# Designing a nanobody against a polyhydroxyalkanoic acid system protein

The target is a polyhydroxyalkanoic acid system protein from a BD1-7 clade bacterium, or possibly one domain of it. Its site is largely helical, with a hydrophobic patch bordered by polar side chains and exposed backbone.

Target sequence: MAKVKVTKPFTMPFDDVLEGIERIANDLNKEHGMSYSWVSQQKVEFSHKAGKGFLAIEGSNVVLEMKISMLYAAMAPVVKKRVEQFAQEYIH

Starting nanobody sequence: QVQLVESGGGLAQAGGSLRLSCAASGRIYGDALIAWFRQPPGKEREFVAAGLWSGGRSYYADSVKGRFTISRDNAKNTVYLQMNSLKPEDTAVYYCAALQPEDSLRNLDFDYWGQGTQVTVSS

The two are predicted to dock like this:
């Protein structure tokens, strides 16, 4: 499995961060077919044909981690860039 | 609109080497995923190696890691699989395949497949 990690620091209120996480997960679902579910108050897990991962609050950061199967692992930089774009849009 | 043709298969002895070529016709974009698969006799097709057309890090099945190397010559529209330290269990039909992604990752099926080239490794 190839790993992707995106970390986005935030200063906005906690409830706004949770809303931002939902928007990231929802956009990934709509655009890329990544199914997701909340597994705790602060963590979303998602899955896709190519891999799986999570979005979570860790301290004052939103953290996304994904593990991509070796077949699709060469696409990891493309996936990382797209996730960074969503995080930039929704997390401040 | 992409056609893939493999070549370079044949008979090798265990411990030997072969280099497979996959010539592409038509345009392949740099973010395309290029992969080698193989189908051993009586078994399902399995992943061997993959990487982006544009280059970067390549990825391998555990059974071939350290022995096989994928490479590309984009000027010739060709992908290679260098196969070293061959074993009888490497006997299979080898296929190259391409996935040209759209703006969406919803469909990650490989759309383009070669006809395959036979590799036979004797003990």
């Amino acid at each position: 499995m190839a790993k992707v990690k995106v970390t986005k620091p935030f200063t906005m209120p906690f409830d706004d961060v949770l809303e931002g996480i939902e928007r990231i997960a929802n956009d990934l679902n709509k655009e890329h077919g990544m199914s997701y579910s909340w597994v705790s108050q602060q963590k979303v897990e998602f899955s896709h044909k190519a891999g799986k991962g999570f979005l979570a609050i860790e301290g004052s950061n939103v953290v996304l981690e994904m593990k991509i199967s070796m077949l699709y692992a060469a696409m990891a930089p493309v996936v990382k860039k797209r996730v960074e774009q969503f995080a930039q849009e929704y997390i401040h | 609109q992409v056609q893939l043709v493999e070549s370079g298969g044949g008979l090798a002895q265990a411990g030997g080497s072969l280099r497979l070529s996959c010539a592409a016709s038509g345009r392949i974009y740099g973010d395309a995923l290029i992969a080698w698969f193989r189908q051993p006799p009586g078994k399902e097709r399995e992943f061997v190696a993959a990487g982006l057309w544009s280059g970067g890090r390549s990825y391998y099945a555990d059974s071939v890691k350290g022995r096989f190397t994928i490479s590309r010559d984009n000027a010739k529209n060709t992908v290679y699989l260098q196969m070293n330290s061959l074993k009888p269990e490497d006997t299979a039909v080898y296929y190259c395949a391409a996935l040209q992604p759209e703006d969406s990752l919803r469909n990650l099926d490989f759309d383009y497949w070669g006809q395959g080239t036979q590799v036979t490794v004797s003990s």

Every structure and binding outcome here came from computation rather than experiment. Residues are numbered sequentially along each chain, not by an antibody scheme.

In the starting model, nanobody L33 (CDR1), F37 and F47 (framework), and L52 and Y59 (CDR2) covered the target's helical stretch from M70 to M75. CDR3 added nonpolar contacts through L99, L108 and F110, hydrogen bonds around target N29 to H32, and a salt bridge from D109 to target K49. Each round applied swaps to the best design so far, and they were carried forward only where stated.

## Round 1: S104T+F110G

With S104T+F110G, predicted binding got much worse, and the complex could not be modelled reliably. In CDR3, S104 had hydrogen-bonded to the backbone of target E31, while F110 lay against target L71. Threonine keeps a hydroxyl but adds a branch, and glycine removes the ring altogether. Either could have been responsible.

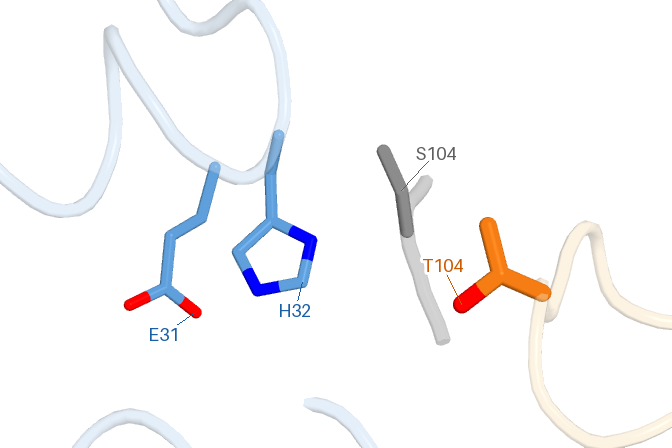
S104T near target E31 and H32, laid onto the earlier pose, with the old side chain gray, the new one orange and target residues blue. In every panel, a dashed line is a polar contact in that particular model; the text follows the consensus of the predictions, so the two can differ.

## Round 2: L33I+Y59W

Relative to the starting design, L33I+Y59W sharply lowered predicted affinity and left no dependable pose. Nanobody L33 had rested against target Y72 and M75, and Y59 against target M70, A73 and A74. Both replacements are hydrophobic, so shape was the likelier problem: isoleucine branches nearer the backbone, and tryptophan needs more room.

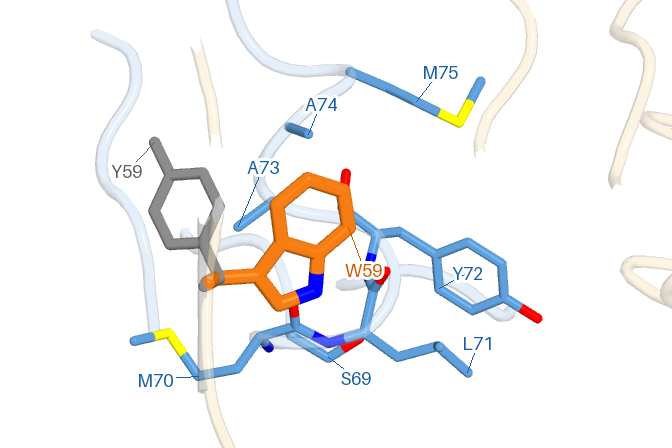
Y59W laid onto the earlier pose, beside target S69 through M75.

## Round 3: S58P+P101I

The prediction for S58P+P101I was favorable, and this variant became the best design so far. In CDR3, P101 had only grazed target M75, whereas isoleucine settled against it, a natural pairing of nonpolar side chains. Position 58 in CDR2 made no lasting contact either way, though proline might have stiffened that loop, so the credit could not be assigned.

In this design, the backbones of nanobody E102 and D103 also hydrogen-bonded to target R82.

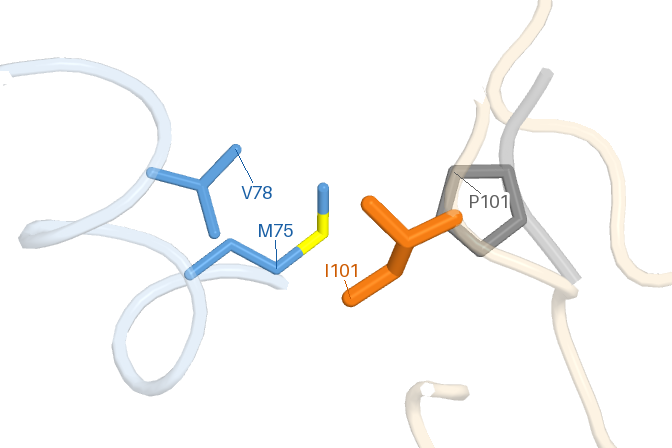
P101I with target M75 and V78.

## Round 4: Y59R+I101W

Incorporating Y59R+I101W left predicted affinity about the same, and the swaps were not kept. In CDR2, R59 retained tyrosine's contacts with target A73 and A74 but lost target A2 and M70. The larger W101 reached target V78 as well as M75, and the backbone of nanobody L108 gained a hydrogen bond to target K49. Gains and losses may have cancelled.

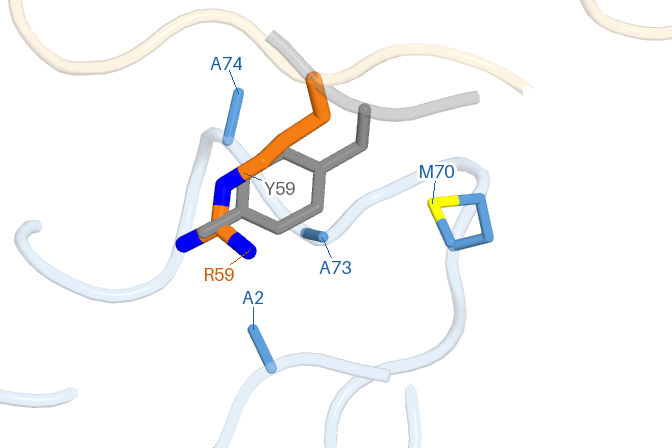
Y59R with target A2, M70, A73 and A74.

## Round 5: R57Q+L105M

The R57Q+L105M variant looked like a far worse binder in the predictions, with no reliable placement on the target. R57 in CDR2 had merely brushed target A74. L105 in CDR3 was more involved, touching target H32 and V79 while its backbone hydrogen-bonded to target H32 and H48. Flexible methionine may have seated that backbone less well, although R57Q could also have mattered.

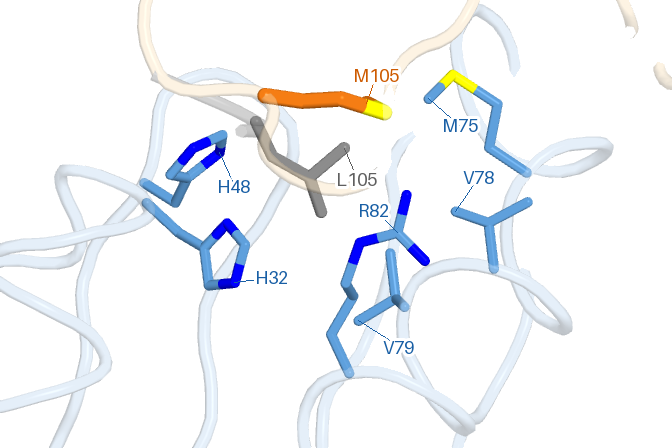
L105M laid onto the earlier pose, among target H32, H48, M75, V78, V79 and R82.

## Round 6: S104D+L105N

With S104D+L105N, modelled binding became much worse and the pose was uncertain. At nanobody position 104, aspartate ordinarily cannot donate a hydrogen bond as serine can, and it would bring negative charge near target E31. Asparagine at 105 would put a polar amide where leucine had met target V79. Both were plausible liabilities.

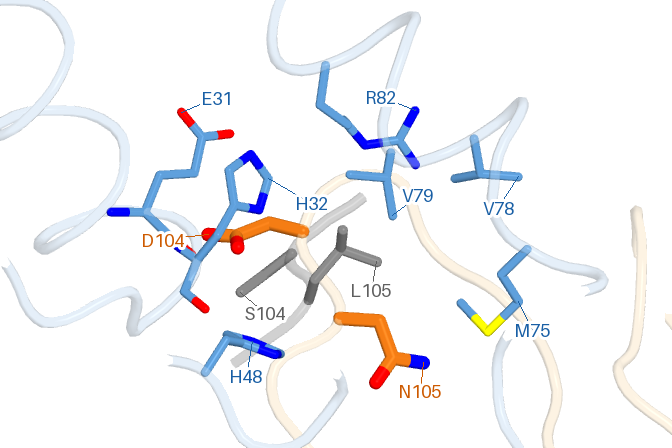
L105N and S104D laid onto the earlier pose, near target E31, H32, H48, V79 and R82.

## Round 7: A35N+L52G

Against the best design so far, A35N+L52G greatly lowered predicted affinity, and no trustworthy complex emerged. A35 in CDR1 had lightly touched target L71, and L52 in CDR2 had covered target A74. The swaps put a polar group beside the hydrophobic patch and stripped away nonpolar surface, probably a poor match on both counts.

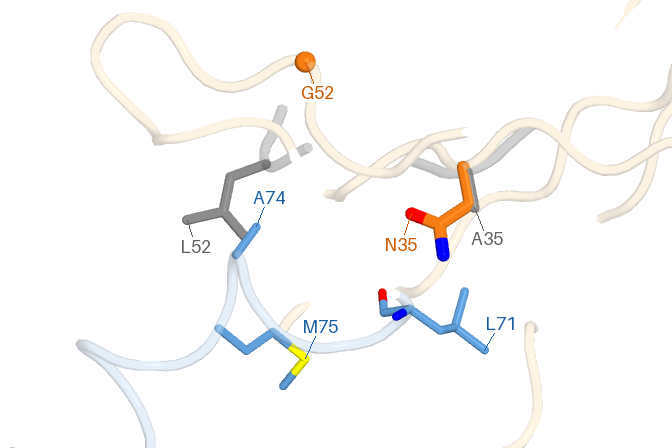
A35N and L52G laid onto the earlier pose, beside target L71, A74 and M75.

## Round 8: L105I+R106N

The computed verdict on L105I+R106N was strongly unfavorable, with no settled binding position. In CDR3, R106 had lain along target H32 and hydrogen-bonded to the backbone of target N29 and K30. Asparagine is probably too short to do the same, and isoleucine's branching may have disturbed the backbone bonds at nanobody position 105.

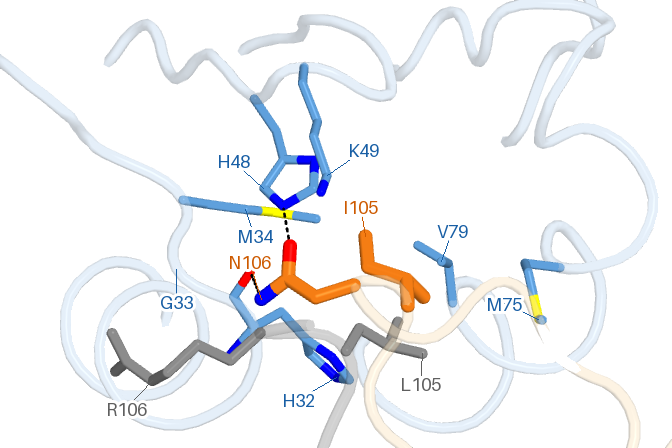
L105I and R106N near target H32, G33, H48, M75 and V79.

## Round 9: S104W+D109E

Incorporating S104W+D109E greatly reduced predicted affinity. In CDR3, E109 preserved the salt bridge to target K49, and W104 exchanged serine's hydrogen bond for contact with target H32, M75, V78 and V79. Nanobody L108 also reached target A50. However, backbone bonds from nanobody E102 and D103 to target R82, and from L105 to target H48, disappeared. The added bulk may have displaced the loop.

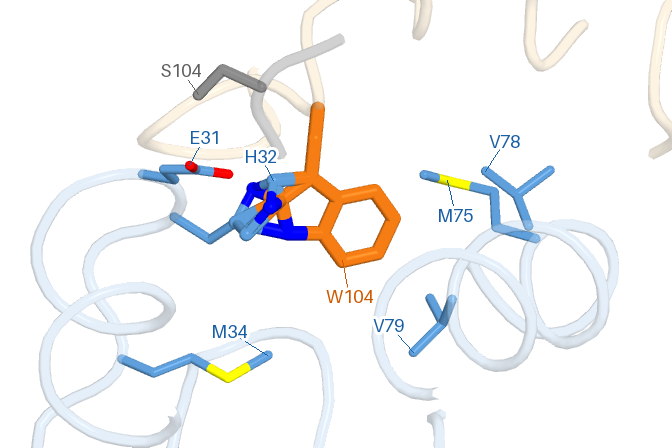
S104W among target E31, H32, M34, M75, V78 and V79.

## Round 10: L105I+R106F

The L105I+R106F variant was predicted to be a worse binder. Nanobody I105 touched target V79 and R82 but lacked leucine's backbone bonds, while F106 met target L28 and H32 without arginine's hydrogen bonds. Nanobody L108 picked up target M75, but E102 and S104 lost their bonds. The decline was milder than in round 8, which differed only at 106, suggesting that a ring compensated better than asparagine.

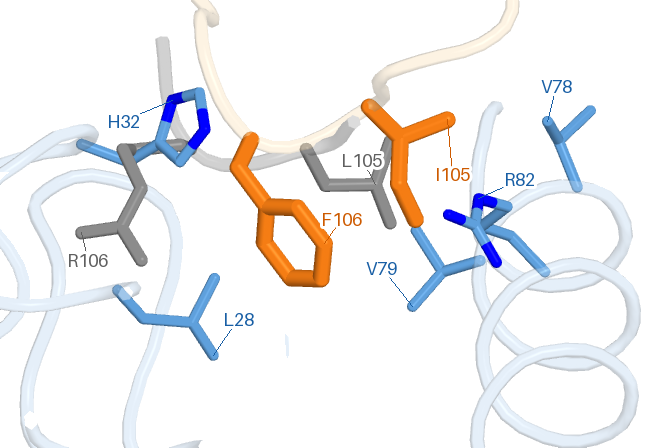
R106F and L105I near target L28, H32, V79 and R82, with the old binder laid onto the new pose.

## Round 11: I101P+E102R

With I101P+E102R, predicted binding got far worse. Proline at nanobody position 101 again only skimmed target M75, and R102 lost the backbone bond to target R82, perhaps through repulsion between the arginines. Nanobody D103 and S104 lost their bonds too, as did L105 with target H32. New backbone bonds from nanobody N107 and L108 to target K49 did not make up the difference.

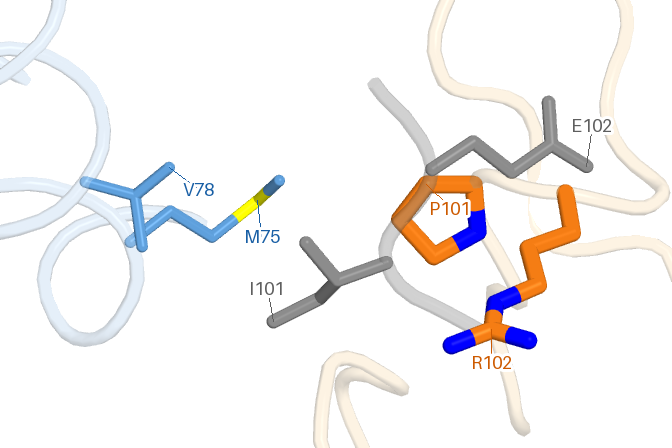
I101P and E102R with target M75 and V78.

## Round 12: L52A+L108D

Compared with the best design so far, L52A+L108D lowered predicted affinity steeply and left the pose unresolved. L108 in CDR3 had nestled against target H48 and Y72, its backbone bonded to Y72. Aspartate would place a charge against those rings, likely at a cost in lost hydration. Alanine at nanobody position 52 also offered less cover for target A74.

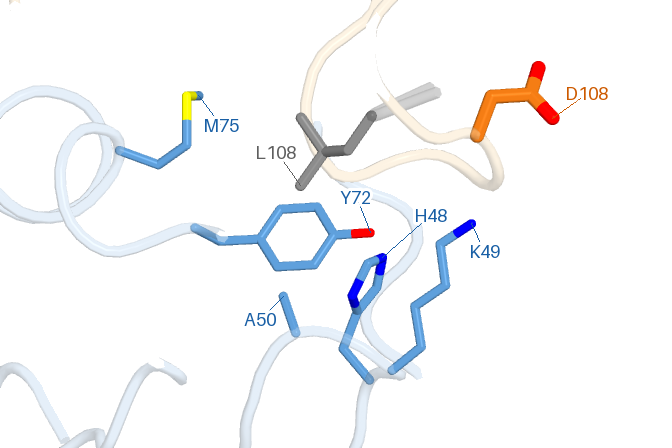
L108D with target H48, K49, A50, Y72 and M75.

## Round 13: L33I+R106K

The prediction for L33I+R106K was heavily unfavorable. Nanobody I33 kept target Y72 and M75 and added A74, and L105 reached target M75. K106 lay along target E31 to G33 and bonded to the K30 backbone, but not to N29. Nanobody Y59 lost target A2 and A74, and E102 lost target R82. Arginine's broad hydrogen-bonding group may matter beyond its charge, though L33I shared the suspicion.

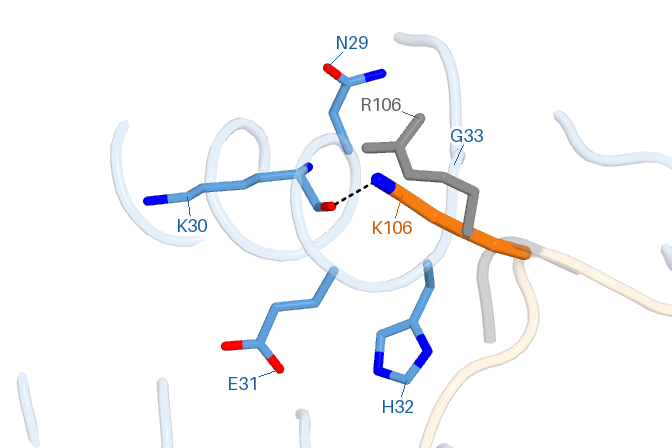
R106K with target N29 through G33.

## Round 14: I101M+S104Y

Incorporating I101M+S104Y markedly reduced predicted affinity. In CDR3, M101 touched target V78 instead of M75, and Y104 found no stable partner to replace the target E31 backbone. Nanobody L108 gained target M75, but Y59 lost target A2, and E102 and D103 lost target R82. As in round 9, a large ring at 104 accompanied a loss of neighboring hydrogen bonds.

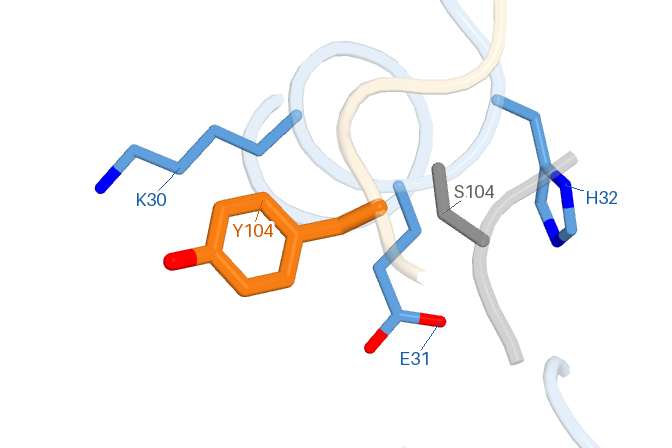
S104Y with target K30, E31 and H32.

## Round 15: E102T+R106P

The E102T+R106P variant looked like a much weaker binder in the model. Nanobody T102 no longer held target R82, and P106, which has no hydrogen-bond donor, made only glancing contact with target E31 and H32. Nanobody S104 lost target E31, L105 lost its bond to target H32, and L99 left target Y72, suggesting a broad disturbance of CDR3.

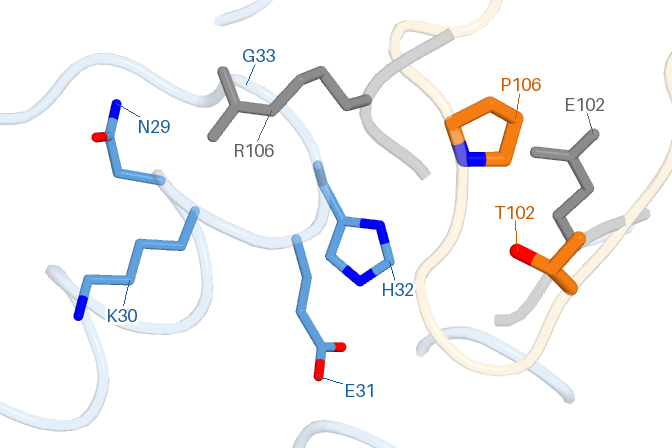
R106P and E102T with target N29 through G33.

## Round 16: D103E+D111S

With D103E+D111S, predicted binding got better, and the variant became the best design so far. In CDR3, E103 kept the negative charge and the backbone bond to target R82. Position 111 had no lasting target contact before or after. These contacts did not explain the gain, and neither swap was tested alone.

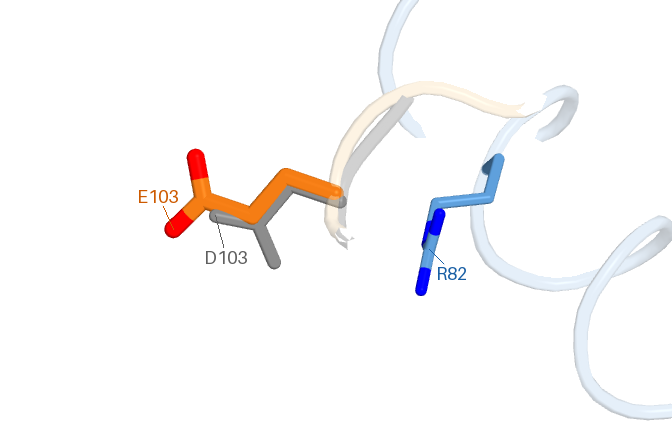
D103E with target R82.

## Round 17: A50F+L108F

Against that new baseline, A50F+L108F lowered predicted affinity severely, and the complex could not be placed with certainty. Nanobody A50 in CDR2 had just reached target L71 and A74, while L108 had fitted against target H48 and Y72. Phenylalanine suits nonpolar surroundings, but one or both positions may have lacked room for it.

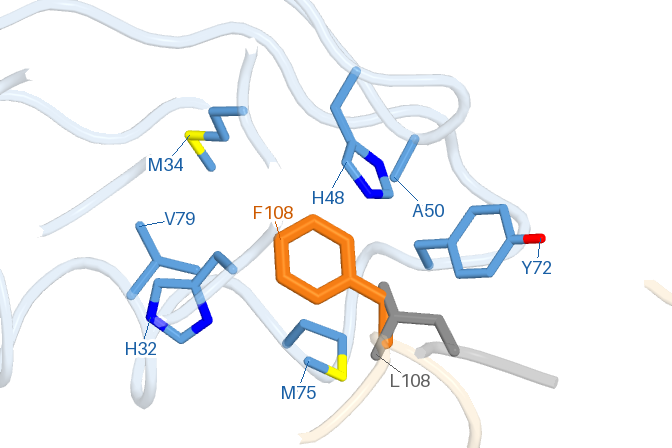
L108F among target H32, M34, H48, A50, Y72, M75 and V79.

## The resulting design

The best design overall carried S58P+P101I+D103E+D111S. It was predicted to bind far better than the starting nanobody, with a confidently modelled interface.

Final sequence: QVQLVESGGGLAQAGGSLRLSCAASGRIYGDALIAWFRQPPGKEREFVAAGLWSGGRPYYADSVKGRFTISRDNAKNTVYLQMNSLKPEDTAVYYCAALQIEESLRNLDFSYWGQGTQVTVSS

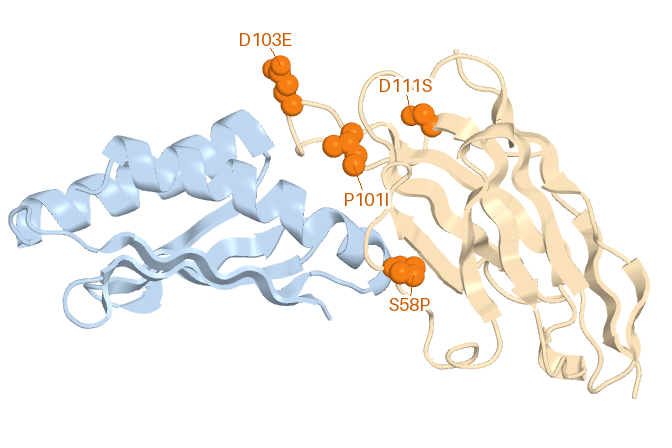
The final complex, with the target pale blue, the binder pale orange and side chains that differ from the start as orange spheres.

## What this target wants from a binder

Because swaps came in pairs, preferences at single positions remain inferences. Over target M70 to M75, the predictions favor closely fitted nonpolar and aromatic side chains: nanobody L33, F37, F47, L52, Y59, L99 and F110, with I101 against target M75 and L108 against target H48 and Y72. Positions 59 and 101 showed some latitude, accepting arginine and tryptophan together.

At the polar border, they favor a CDR3 that preserves its hydrogen bonds. That means acidic E102 and E103 presenting their backbones to target R82, small S104 at the target E31 backbone, L105 holding its backbone against target H32 and H48, and R106 reaching the backbone of target N29 and K30. Acidic D109 pairs with target K49.

The predictions argue against replacing nanobody S104, L105 or R106, even conservatively, and against shrinking L52 or F110, putting charge or a ring at 108, or adding nonpolar contact at the expense of CDR3's hydrogen bonds.